The surface covered by this binder is built mostly from β-strands and the loops between them, with charged, polar and hydrophobic side chains all on display. It belongs to a surface-adhesin protein E-like domain-containing protein from Paraburkholderia, and the binder is an antibody Fv.

Target sequence: MKKRIVLAMLVASAVAQAAEWQVVSLDATVNSAIEKTMLKRHGSHVLVWERRDYAKLQFTRQGDAYDEALMREDIDCANDTMKFLSMKMTAGGKEVSSVDQETPTMQIQPDSLAYSVERAVCTP

Starting antibody: VH: EVQLVESGGGLVQPGGSLRLSCAASGFTFSNPAAHWVRQAPGKGLEWVASINLKSGDSSYADSVKGRFTISADTSKNTAYLQMNSLRAEDTAVYYCARVDDDDDEYWGQGTLVTVSS VL: DIQMTQSPSSLSASVGDRVTITCRASQSISNFLAWYQQKPGKAPKLLIYSFSTLQSGVPSRFSGSRSGTDFTLTISSLQPEDFATYYCQQEFNAPWTFGQGTKVEIK

Every structure and outcome described here comes from prediction, not measurement. Numbering runs sequentially along each chain, and residues without a heavy-chain or light-chain label are the target's.

At the outset, the heavy chain lies along the target stretch from Lys56 to Ala65. Within it, Arg61 forms salt bridges with heavy-chain Glu105 and light-chain Glu91, while Lys56 pairs with heavy-chain Asp62. The light chain also reaches Met71, Phe84, Met87 and Met106. Each candidate is compared with the baseline, the best design so far.

The first candidate combines light-chain E91F and W96H in CDR-L3, and its predicted strength of binding shrinks sharply. In the baseline, light-chain Glu91 offsets the charge of Arg61, and light-chain Trp96 rests against Phe59 and Thr60. The candidate cannot be placed reliably on the target. Losing a salt bridge and reducing an aromatic surface could each be costly, but their effects cannot be separated. Neither swap is kept.

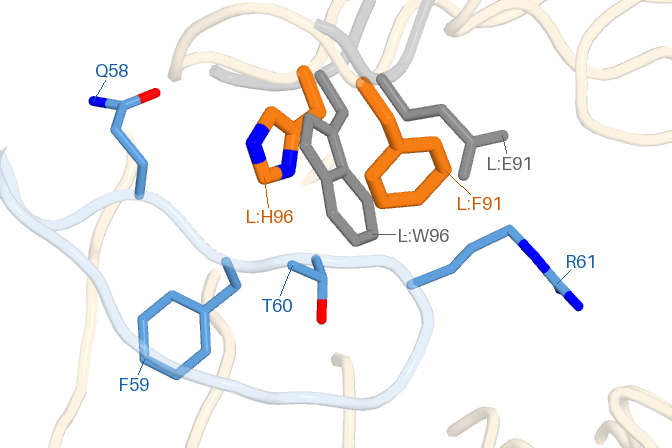
Light-chain E91F and W96H beside target Phe59, Thr60 and Arg61, with old side chains gray, new ones orange and target residues blue. These views use one predicted model apiece and draw its polar contacts as dashes; a bond that most other predictions lack is treated as absent in the text.

According to the prediction, the candidate with heavy-chain S50E and S59D binds far worse than the baseline. Both CDR-H2 serines originally touch Phe59, and heavy-chain Ser59 also hydrogen-bonds to the Leu57 backbone. No dependable complex emerges, though two carboxylates would plausibly be ill suited to these hydrophobic neighbours. The serines stay.

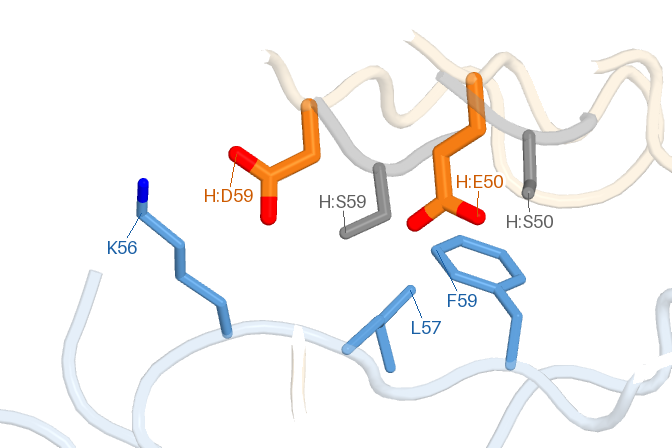
Heavy-chain S50E and S59D with target Lys56, Leu57 and Phe59.

Once light-chain A94L is in CDR-L3, affinity is expected to be higher. The alanine touches Lys56 and makes a backbone hydrogen bond to Gln58. Leucine preserves that bond and lies against Gln58 and Phe59 instead, probably burying more nonpolar surface. Elsewhere, heavy-chain Ala33 meets Gly63, and heavy-chain Ser59 loses its packing against Leu57. This candidate becomes the baseline.

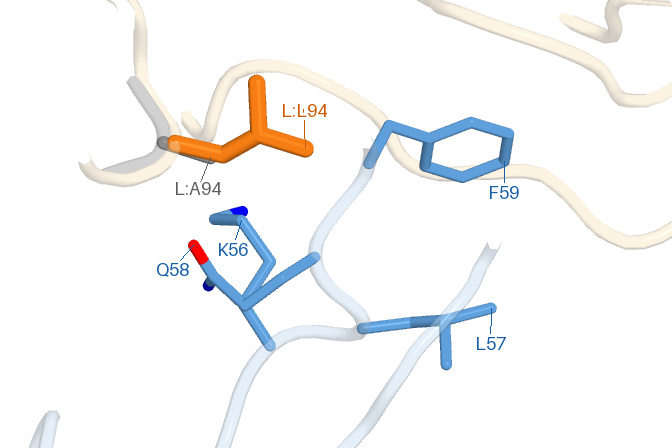
Light-chain A94L with target Lys56, Leu57, Gln58 and Phe59.

The next swap is heavy-chain I51P in CDR-H2, and the computed outcome is a steep decline in binding. The isoleucine only grazes Phe59, so direct contact hardly explains why the candidate has no reliable placement. Proline restricts the backbone and lacks an amide hydrogen, and it may distort the segment carrying heavy-chain Ser50 and Asn52. It is discarded.

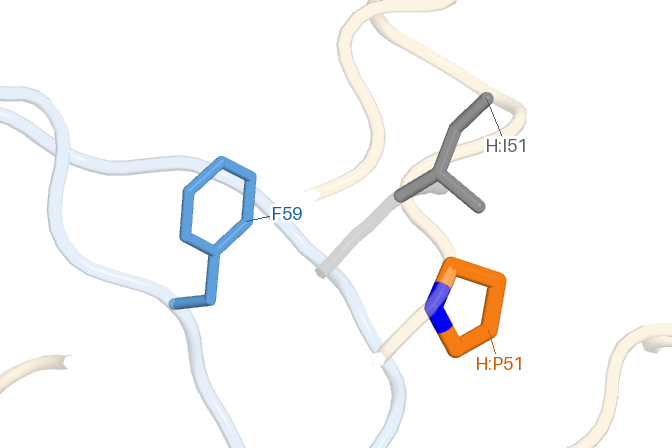
Heavy-chain I51P with target Phe59.

For the candidate carrying heavy-chain N31D and S58A, the modelled strength of binding persists at about the same level. In CDR-H1, an asparagine that now only brushes Gln62 becomes an aspartate near the similarly charged Asp64. In CDR-H2, alanine is as marginal to Leu57 and Phe59 as serine. Any repulsion is not evident in the combined result, and the baseline stands.

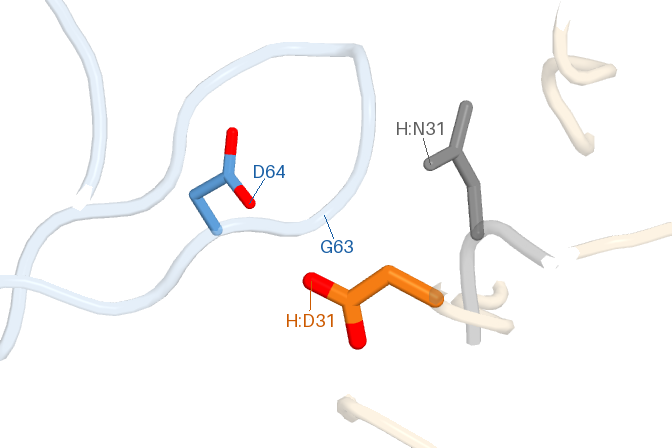
Heavy-chain N31D near target Gly63 and Asp64, with the old binder laid onto the new pose.

The prediction has the light-chain S28I candidate binding better than the baseline. Serine at this CDR-L1 position reaches only Met106, whereas isoleucine meets Met82, Phe84 and Met106. A branched hydrocarbon suits this cluster of methionines and an aromatic ring, which likely explains the gain, even though light-chain Phe92 loses contact with Met71. The swap joins light-chain A94L in the baseline.

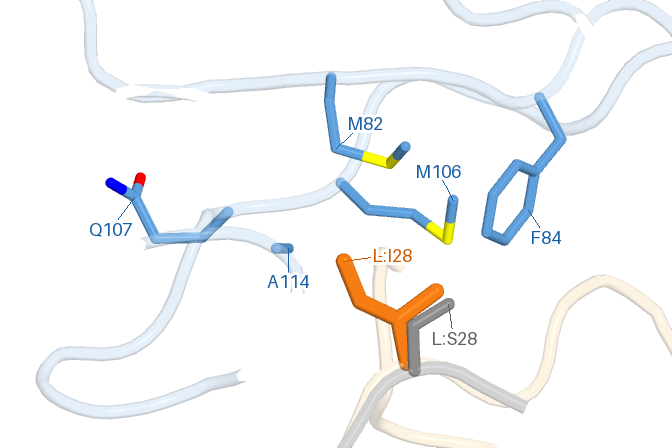
Light-chain S28I with target residues including Met82, Phe84 and Met106.

With heavy-chain D57M and S58M in CDR-H2, predicted affinity is lower. Heavy-chain Met57 lies against Leu57 and Ala65 just as the aspartate does, and heavy-chain Met58, like the serine, scarcely reaches Leu57 and Phe59. Light-chain Asn31 gains a contact with Thr103. These contacts do not explain the decline, and both swaps are dropped.

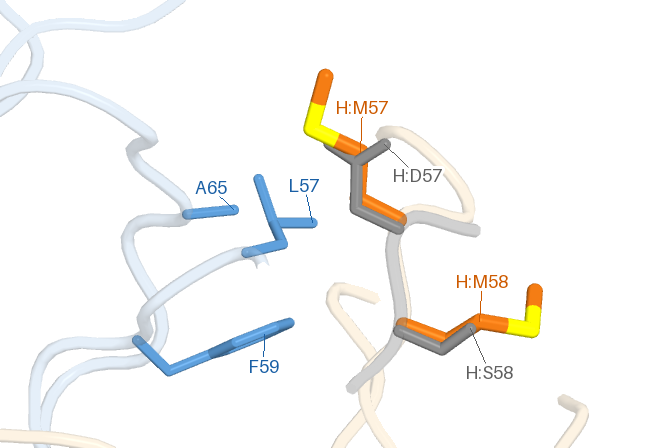
Heavy-chain D57M and S58M with target Leu57, Phe59 and Ala65.

A framework swap, light-chain Y49F, brings essentially no change in computed binding. Tyrosine rests against Arg61, while the ring without its hydroxyl makes only glancing contact. Light-chain Asn31 picks up Thr103, and light-chain Phe32 loses Val99. The hydroxyl appears dispensable, but the baseline retains tyrosine.

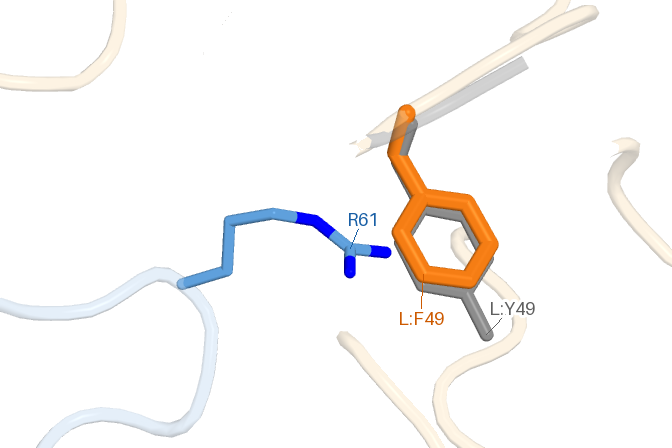
Light-chain Y49F with target Arg61.

For the pairing of heavy-chain I51K with light-chain L94I, predicted binding strength holds roughly steady. The lysine, like the residue it replaces, only skims Phe59, suggesting that the earlier trouble at this position is particular to proline. Light-chain Ile94 keeps the backbone hydrogen bond and packing with Gln58 but trades Phe59 for Lys56, so touching Phe59 may not be essential here. Neither swap is adopted.

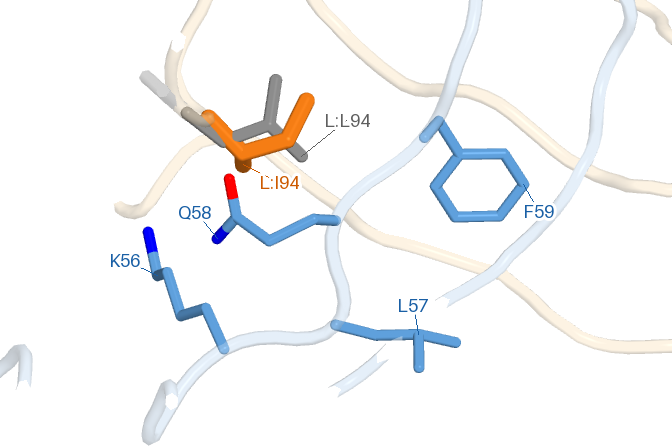
Light-chain L94I with target Lys56, Leu57, Gln58 and Phe59.

As modelled, the heavy-chain P32V candidate binds much like the baseline. This CDR-H1 proline has only a faint contact with Gln62, and valine finds no consistent partner. The side chain probably contributes little to recognition, and proline remains.

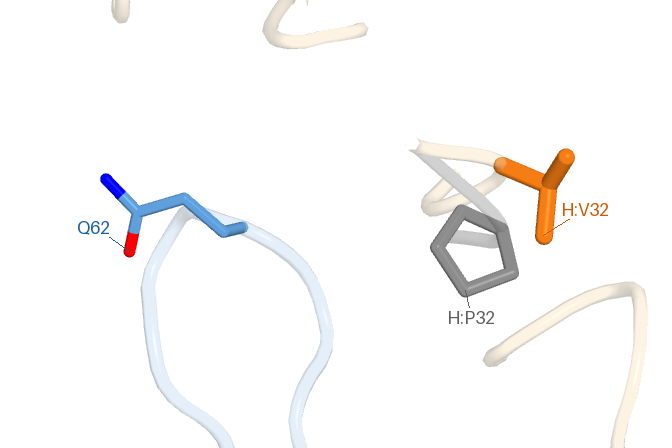
Heavy-chain P32V with target Gln62.

Once heavy-chain N52A is in CDR-H2, expected affinity is about unchanged. Alanine gives up the asparagine's hydrogen bond to the Gly63 backbone and merely brushes Phe59 and Gly63, while heavy-chain Asp57 loses Ala65. Meanwhile, heavy-chain Asn31 gains a hydrogen bond to Asp64 and light-chain Asn31 meets Thr103, which may compensate. The swap is not carried forward.

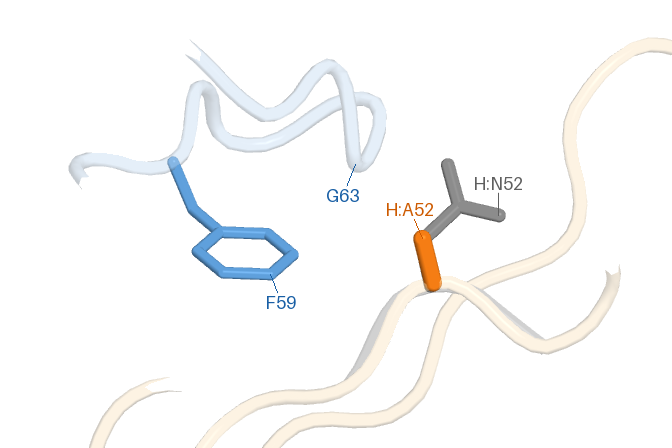
Heavy-chain N52A with target Phe59 and Gly63.

Light-chain Y49W enlarges the framework ring, and the predicted outcome is no appreciable change in binding. Tryptophan lies against Arg61 as tyrosine does. Together with the phenylalanine result, this suggests that the site accepts different aromatic rings without rewarding size. The baseline stands.

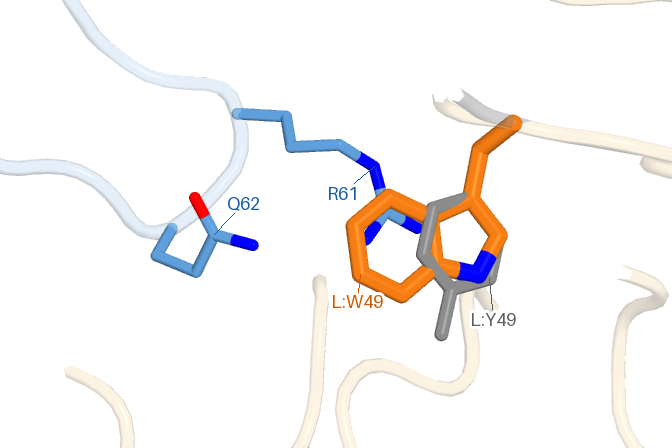
Light-chain Y49W with target Arg61 and Gln62.

For the candidate with heavy-chain A33G and light-chain S30P, the computed strength of binding grows. In CDR-H1, alanine only grazes Gln62 and Gly63, whereas glycine makes a backbone-to-backbone hydrogen bond with Gln62, perhaps because removing the methyl group allows a closer fit. In CDR-L1, proline keeps the serine's contact with Phe84 and may stiffen the loop. Light-chain Asn31 gains a hydrogen bond to the Glu102 backbone and contact with Thr103, heavy-chain Asn31 meets Gln62, and light-chain Phe92 loses Phe84. Neither swap can be credited alone, and both enter the baseline.

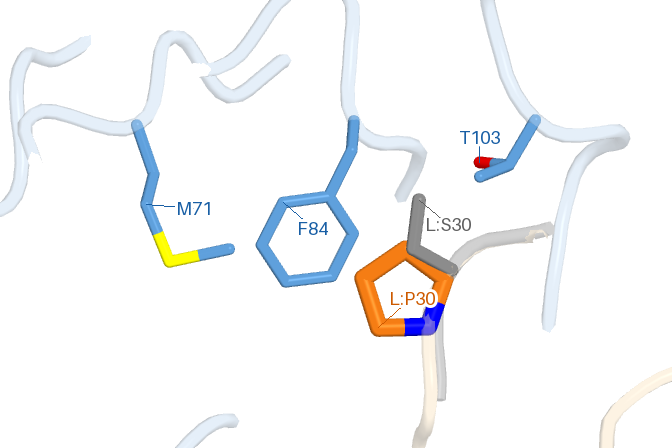
Light-chain S30P with target Met71, Phe84 and Thr103.

According to the prediction, the light-chain L94Y candidate binds worse than the baseline. Tyrosine keeps the backbone hydrogen bond and packing with Gln58 but exchanges Phe59 for Lys56. Isoleucine does likewise in a candidate that holds steady, so that exchange is an incomplete explanation. Here, light-chain Asn93 also loses its hydrogen bond to Gln58 and light-chain Phe92 gains contact with Arg52, hinting that the bulky ring disturbs CDR-L3. Leucine stays.

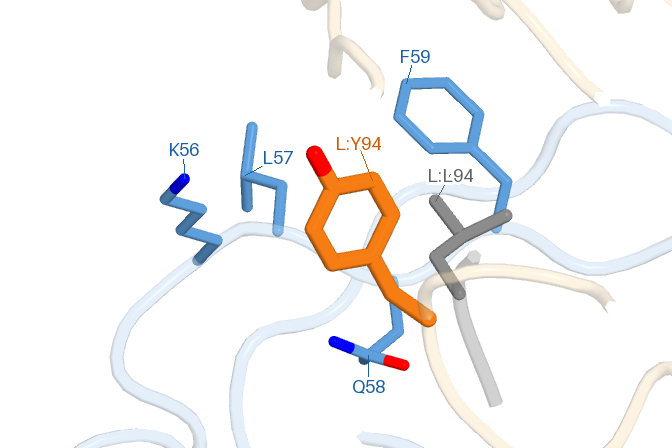
Light-chain L94Y with target Lys56, Leu57, Gln58 and Phe59.

The best design overall carries heavy-chain A33G and light-chain S28I, S30P and A94L. It is predicted to bind far better than the starting antibody, with a confidently modelled interface.

Final sequence: VH: EVQLVESGGGLVQPGGSLRLSCAASGFTFSNPGAHWVRQAPGKGLEWVASINLKSGDSSYADSVKGRFTISADTSKNTAYLQMNSLRAEDTAVYYCARVDDDDDEYWGQGTLVTVSS VL: DIQMTQSPSSLSASVGDRVTITCRASQIIPNFLAWYQQKPGKAPKLLIYSFSTLQSGVPSRFSGSRSGTDFTLTISSLQPEDFATYYCQQEFNLPWTFGQGTKVEIK

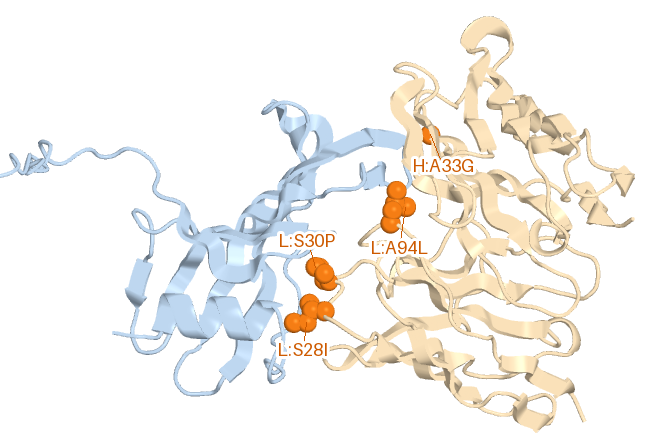
The whole final complex, with the target pale blue, the binder pale orange and side chains that differ from the start as orange spheres.

The predictions favor a binder that preserves the polar network around Arg61 and Gln62. Acidic light-chain Glu91 and heavy-chain Glu105 pair with the arginine, heavy-chain His35 and Asp103 supply hydrogen bonds, and heavy-chain Gly33 bonds to the Gln62 backbone. Nearby, heavy-chain Asp62 pairs with Lys56, and Phe59 is met by small, neutral heavy-chain Ser50 and Ser59 and aromatic light-chain Trp96.

They also favor medium-sized aliphatic side chains at light-chain position 94, beside Gln58, and light-chain position 28, against Met82, Phe84 and Met106. Light-chain Pro30 is supported in combination with heavy-chain Gly33. The swaps tried at light-chain position 49 and heavy-chain positions 32 and 52 make little predicted difference. The changes to avoid, on the same computed evidence, are proline at heavy-chain position 51, tyrosine at light-chain position 94, paired acids at heavy-chain positions 50 and 59, paired methionines at heavy-chain positions 57 and 58, and the joint loss of light-chain Glu91 and Trp96.